Student: The target is cofilin from Gigasporaceae: MYKYILYKFSDDKTHFIIDKAVETTASDENDGTNYKKSYEKFYAEITIKKVPYFAVYDFDYEKLGEGHRKKIIFISWIPANADILNKFLSAASKQILVTKLDVSFQIQGIEAKDIVFETVLDKVRKLK

The starting nanobody, numbered sequentially, is: EVQLVESGGGLVQAGGSLRLSCVASGITLNDGLLAWYRQPPGNERDWVATIAGDKTGYADSVKGRFTVSRDNAKNTLYLQMNSLEPEDTATYYCWDWVNGIWGQGTLVTVSS

Predicted complex (target, then binder):
């Protein structure tokens, strides 16, 4: 079971490849304190990337009044300072990856603040 | 059976022009993500141009000289190559991101 998987473009820009796959640990699922801590490890890793990355993340959260919930989310990291080819390909191709992975919830990050834990949590909690 | 077939390659003098075609069969190319790549002799395959809907993108080395276009009625992707230079010598391939298929390639040789 994976907590998250990172994807990037192949060097020739023809397809997506798996860059990293991180297995779920028992501490990832124990409580709300661990939920944020686990996410912040991922956040720190992806937000330093200078080229586009894509992730499927198994997001654990507490839904107020309802308890623990899980949501598979798709995060696209398309940093503002990436080159024009990478930005064009990212915009044109990300739906191919989303469709193949069958993930309905998407968040895009251009700057680190776009995908901080609290921003993701707020968006996920608004889902019915 | 799904295929992409390139044509229009050949020998041309520097400064000349060629138009490459990539005809799809077994699938419809409509508003997908389509691209041209090239592989110079003894080198890796390089990106040349991409078309997605109304938008196009080009490698710096070909910008202003090459134009990618699509004719959905003919199920064909085109690459118009002008002001050809010897460094444009390569086998040219079309690529369909949506279906994950390559054409077989068409050789372009530009002589000085």
């Amino acid at each position: 079971m994976y907590k998250y998987i990172l994807y990037k473009f192949s060097d020739d820009k023809t397809h997506f490849i798996i860059d990293k796959a991180v297995e779920t640990t028992a501490s990832d699922e124990n409580d709300g304190t661990n939920y944020k801590k686990s996410y912040e490890k991922f956040y720190a890793e992806i937000t330093i990337k200078k080229v586009p990355y894509f992730a499927v993340y198994d997001f654990d959260y507490e839904k107020l009044g309802e308890g623990h919930r899980k949501k598979i989310i798709f995060i696209s990291w398309i940093p503002a300072n990436a080159d024009i080819l990478n930005k064009f390909l990212s915009a044109a191709s990300k739906q191919i990856l989303v469709t193949k992975l069958d993930v309905s919830f998407q968040i895009q990050g251009i700057e680190a603040k776009d995908i901080v834990f609290e921003t993701v949590l707020d968006k996920v909690r608004k889902l019915k | 059976e799904v295929q992409l077939v390139e044509s229009g390659g050949g020998l041309v003098q520097a400064g000349g022009s060629l138009r490459l075609s990539c005809v799809a069969s077994g699938i419809t190319l409509n508003d997908g993500l389509l691209a041209w790549y090239r592989q110079p002799p003894g080198n890796e395959r390089d990106w040349v141009a991409t078309i997605a809907g109304d938008k196009t993108g080009y490698a710096d080395s070909v910008k202003g000289r090459f134009t990618v276009s699509r004719d959905n009625a003919k199920n064909t992707l085109y690459l118009q190559m002008n002001s050809l230079e010897p460094e444009d010598t390569a086998t040219y391939y079309c690529w369909d991101w949506v279906n994950g298929i390559w054409g077989q390639g068409t050789l372009v040789t530009v002589s000085s």

Every structure and binding outcome here comes from prediction, not measurement.

What does V98I do in the binder's CDR3?

Tutor: Predicted affinity decreases. Val98 only grazes cofilin's Ile96, and with isoleucine there is no reliable model of the complex. The contacts don't explain why one extra carbon matters.

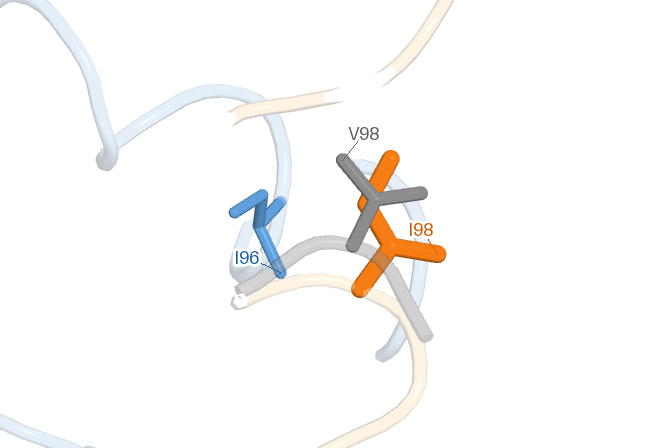
V98I beside cofilin's Ile96, with the old side chain gray, the new one orange and target residues blue. Throughout, dashed lines are the polar contacts of just the one model drawn; a bond that most other predictions lack is treated as absent in the text.

Student: And G57L, in CDR2?

Tutor: It comes out far ahead in the prediction and becomes the incumbent. Gly57, lacking a side chain, hardly reaches cofilin's Phe88. Leucine rests against the target's helical Ile84, Leu85 and Phe88, probably shielding this greasy patch from water.

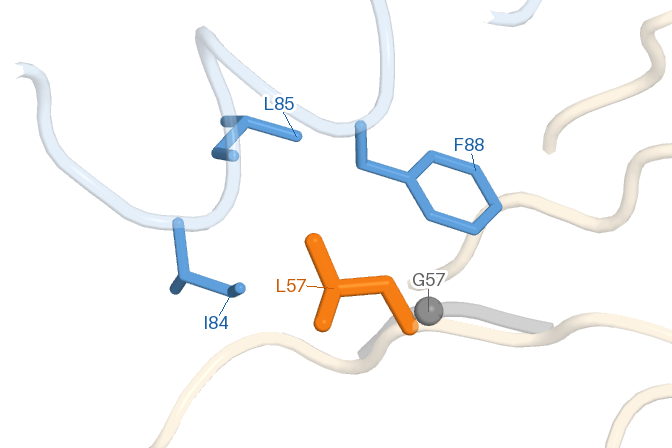
G57L with cofilin's Ile84, Leu85 and Phe88.

Student: What about adding G100L in CDR3?

Tutor: It is predicted to improve binding, so it is kept. Gly100 has no lasting contact, and leucine merely brushes cofilin's Thr14 and His15. Elsewhere, binder Trp97 gains a hydrogen bond to the target's Lys13 backbone while leaving its Ile96, and binder Leu33 reaches cofilin's Leu89. The benefit may be indirect, through how the loop sits.

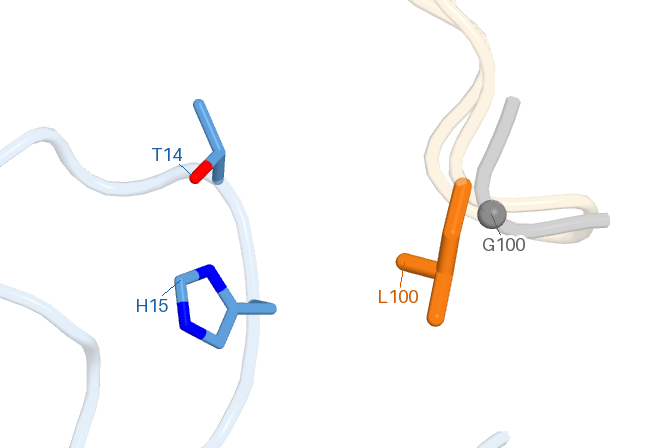
G100L with cofilin's Thr14 and His15.

Student: How does L57F/L100P fare?

Tutor: It underperforms badly in silico. Both leucines' contacts give way to an uncertain docking. Phenylalanine may crowd the helical patch and proline may distort CDR3, but this round cannot separate them.

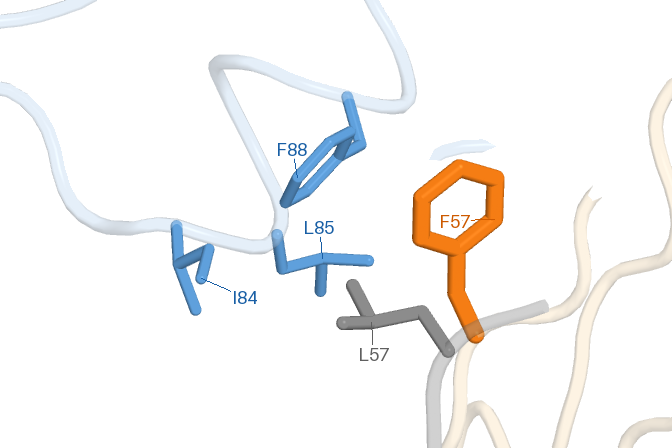
L57F with cofilin's Ile84, Leu85 and Phe88.

Student: What happens with W95S in CDR3?

Tutor: Predicted affinity decreases sharply. In the incumbent, Trp95 lies against cofilin's Thr14 and hydrogen-bonds to its backbone. Serine yields no dependable complex, presumably being too short to do either job.

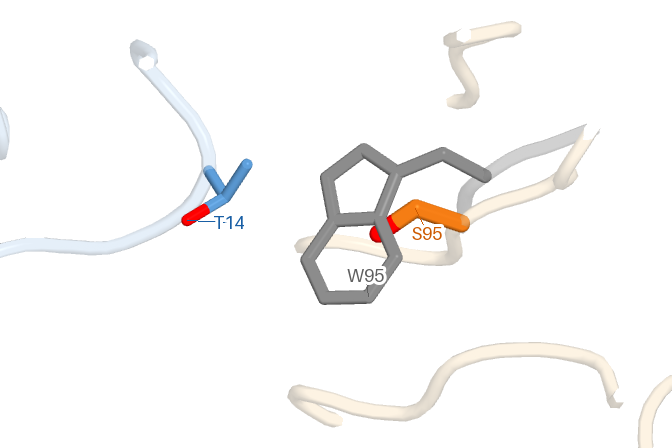
W95S with cofilin's Thr14.

Student: And W97F, further along that loop?

Tutor: That is predicted to be very harmful. Binder Trp97 touches cofilin's Phe9, Lys13, Thr14, His15, Phe16, Leu89 and Ser93, bridging strand, loop and helix. Phenylalanine retains only Thr14, and binder Leu33 loses the target's Leu89. The smaller ring also lacks the indole NH, a likely donor for the Lys13 hydrogen bond.

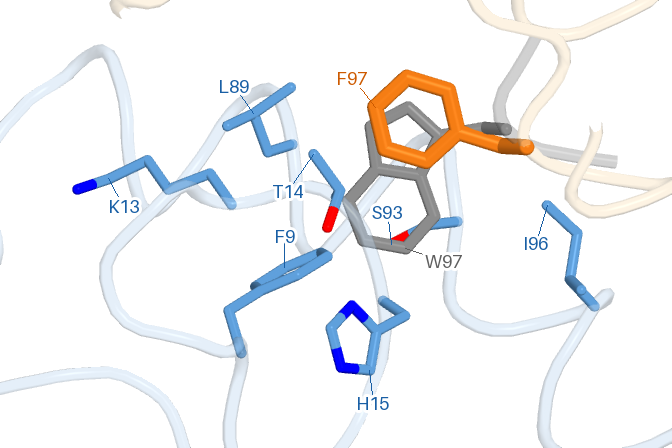
W97F with cofilin's Phe9, Lys13, Thr14, His15, Leu89, Ser93 and Ile96.

Student: What of L33N/L57Y, across CDR1 and CDR2?

Tutor: The pair comes out far behind in the prediction, with no trustworthy placement. Binder Leu33 normally covers cofilin's Leu89, Ala92 and Ser93, while Leu57 sits further along that helical surface. Polar groups may suit these mostly nonpolar patches poorly, though neither change can be blamed individually.

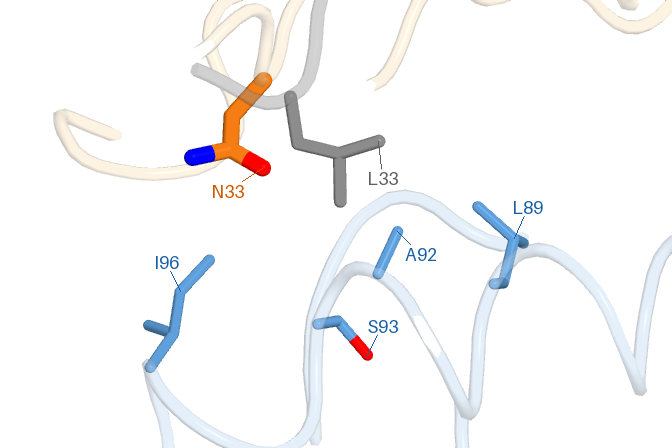
L33N, laid onto the earlier design's pose, with cofilin's Leu89, Ala92, Ser93 and Ile96.

Student: Suppose the changes are L33V/W97L?

Tutor: They are predicted to impair binding severely, leaving the docking unresolved. Both side chains stay hydrophobic but shrink, so greasiness alone seems insufficient to cover the helix and bridge to cofilin's loop. Their separate costs are unknown.

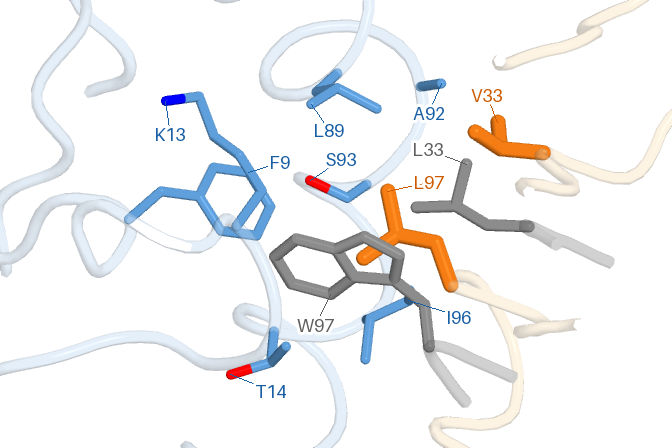
L33V/W97L with cofilin's Phe9, Lys13, Thr14, Leu89, Ala92, Ser93 and Ile96.

Student: What does V98N do?

Tutor: It is predicted to be harmless but no better, so valine stays. Val98 now sits against cofilin's Ile96, and asparagine does likewise. This contact apparently doesn't require a hydrophobic side chain.

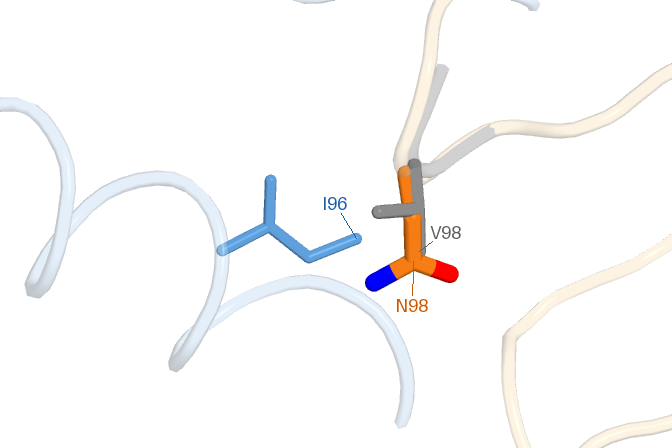
V98N with cofilin's Ile96.

Student: And L100P by itself?

Tutor: It underperforms in silico. Proline gives up leucine's light touch on cofilin's Thr14 and His15, and binder Trp97 loses its hydrogen bond to the target's Lys13. That bond appeared with Leu100, supporting the idea that this position helps arrange CDR3.

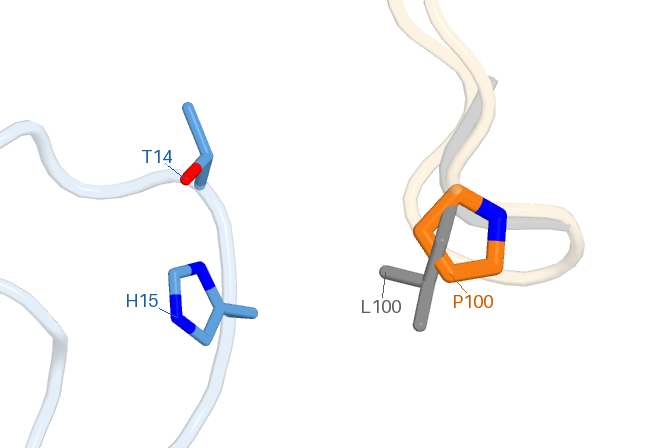
L100P with cofilin's Thr14 and His15.

Student: How about T56F in CDR2?

Tutor: Predicted affinity decreases steeply. Thr56 just skims cofilin's Phe88, and phenylalanine leaves no credible bound arrangement. A bulky ring might disturb CDR2, but so faint a contact offers little explanation.

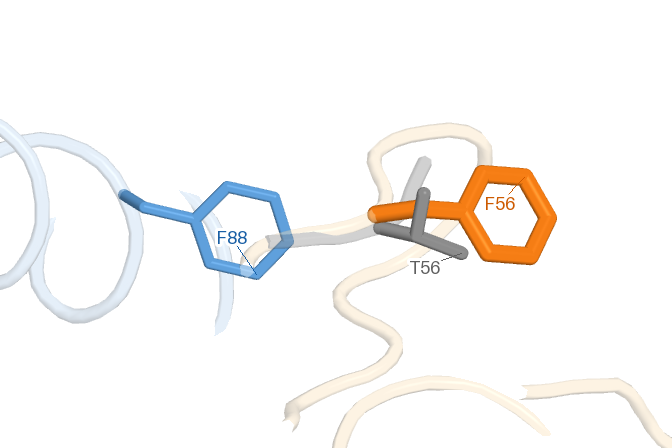
T56F, laid onto the earlier design's pose, with cofilin's Phe88.

Student: What follows from W97S?

Tutor: It falls far behind in the prediction, without a convincing complex. Serine can donate a hydrogen bond, but probably cannot span the space tryptophan fills between cofilin's loop and helix.

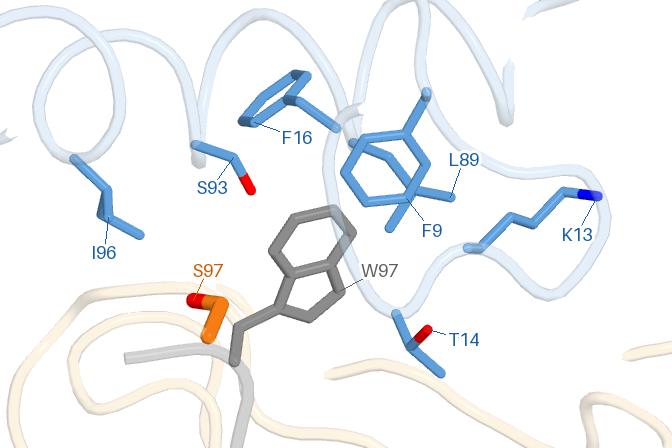
W97S with cofilin's Phe9, Lys13, Thr14, Phe16, Leu89, Ser93 and Ile96.

Student: And L33I?

Tutor: Predicted affinity is essentially unchanged, and leucine stays. Isoleucine holds cofilin's Ala92 and Ser93 but misses Leu89. Binder Trp97 also loses the target's Leu89, and binder Val98 its Ile96, so those contacts look dispensable.

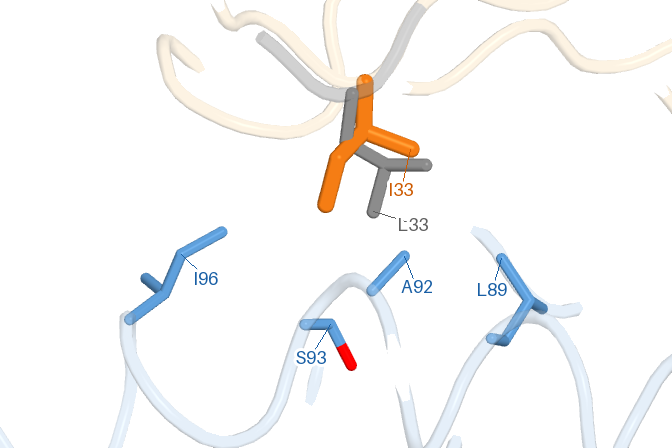
L33I with cofilin's Leu89, Ala92, Ser93 and Ile96.

Student: Where does K55W/W97Y land?

Tutor: Far behind in the prediction, with no settled docking. Binder Lys55 had leaned on cofilin's Phe88, and tyrosine differs in shape and donor position from the bridging Trp97. The result fits the other replacements at 97, but Trp55 may contribute too.

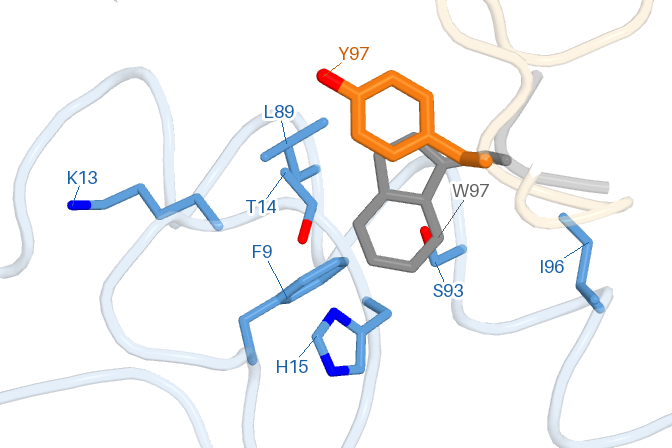
W97Y with cofilin's Phe9, Lys13, Thr14, His15, Leu89, Ser93 and Ile96.

Student: What about T50F/T56D, both in CDR2?

Tutor: The pair outperforms the incumbent in silico and replaces it. Thr50 meets only cofilin's Phe88, whereas Phe50 spreads across Leu85, Phe88 and Leu89. Asp56, like threonine, scarcely touches Phe88. Binder Lys55 lets go of the target's Phe88, and binder Trp97 of its Leu89. Broader hydrophobic coverage is a plausible cause, but neither change is tested alone.

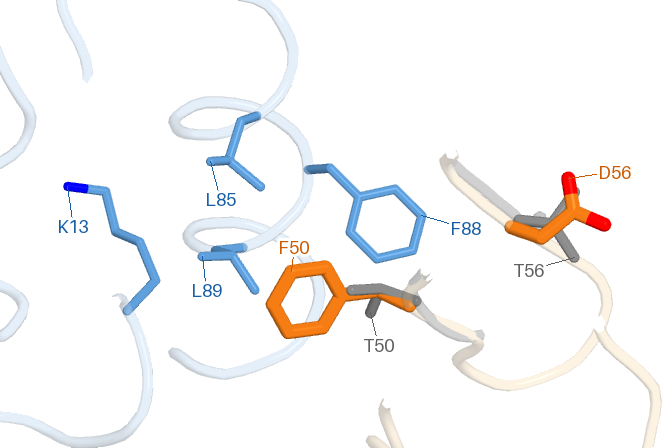
T50F/T56D with cofilin's Lys13, Leu85, Phe88 and Leu89.

Student: And W97H on that background?

Tutor: It is predicted to impair binding greatly. Histidine keeps cofilin's Phe9, Thr14 and Phe16 and picks up Ile96, but loses His15, Ser93 and Lys13, including the hydrogen bond. Binder Leu33 also slips off the target's Ser93. A ring NH seems inadequate without tryptophan's reach.

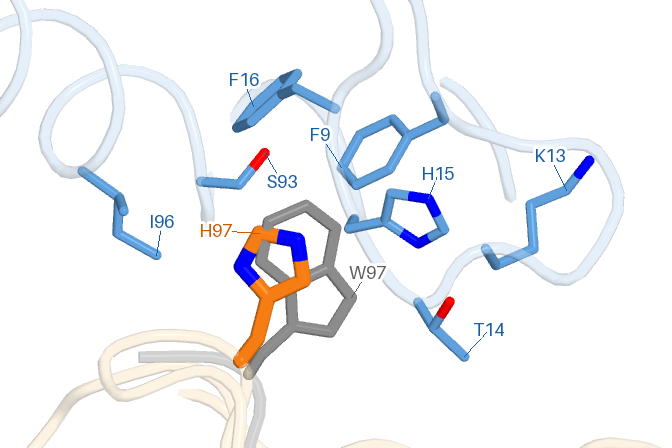
W97H with cofilin's Phe9, Lys13, Thr14, His15, Phe16, Ser93 and Ile96.

Student: Which design is best overall?

Tutor: The one carrying T50F/T56D/G57L/G100L, which comes out far ahead of the start in the prediction and has a confidently modelled interface: EVQLVESGGGLVQAGGSLRLSCVASGITLNDGLLAWYRQPPGNERDWVAFIAGDKDLYADSVKGRFTVSRDNAKNTLYLQMNSLEPEDTATYYCWDWVNLIWGQGTLVTVSS

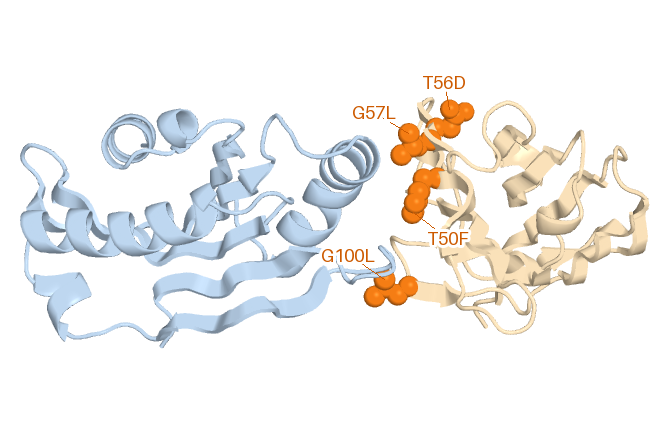
The final complex, with cofilin pale blue, the binder pale orange and side chains that differ from the start as orange spheres.

Student: So what does this target want from a binder?

Tutor: At cofilin's loop from Asp12 to His15, the predictions favor large aromatics that also hydrogen-bond to its backbone. Binder Trp95 and Trp97 do this, with Trp97 also bridging to strand and helix. Framework Tyr37 bonds to the target's Asp12 and Lys13 backbone and Trp102 touches its Thr14, though neither is varied. Leucine at binder position 100 does better than glycine or proline.

On cofilin's helical surface from Ile84 to Ser93, they favor hydrophobic cover: leucine at binder position 57, leucine or isoleucine at 33, and phenylalanine at 50, tested only alongside Asp56. The unvaried framework Trp47 adds contact with the target's Leu85.

They disfavor replacing Trp97, shrinking Trp95, phenylalanine at 56 and, on the starting background, isoleucine at 98, where valine and asparagine both serve. Aromatics at 55 or 57, and asparagine or valine at 33, fare poorly only in pairs, so their individual effects remain uncertain.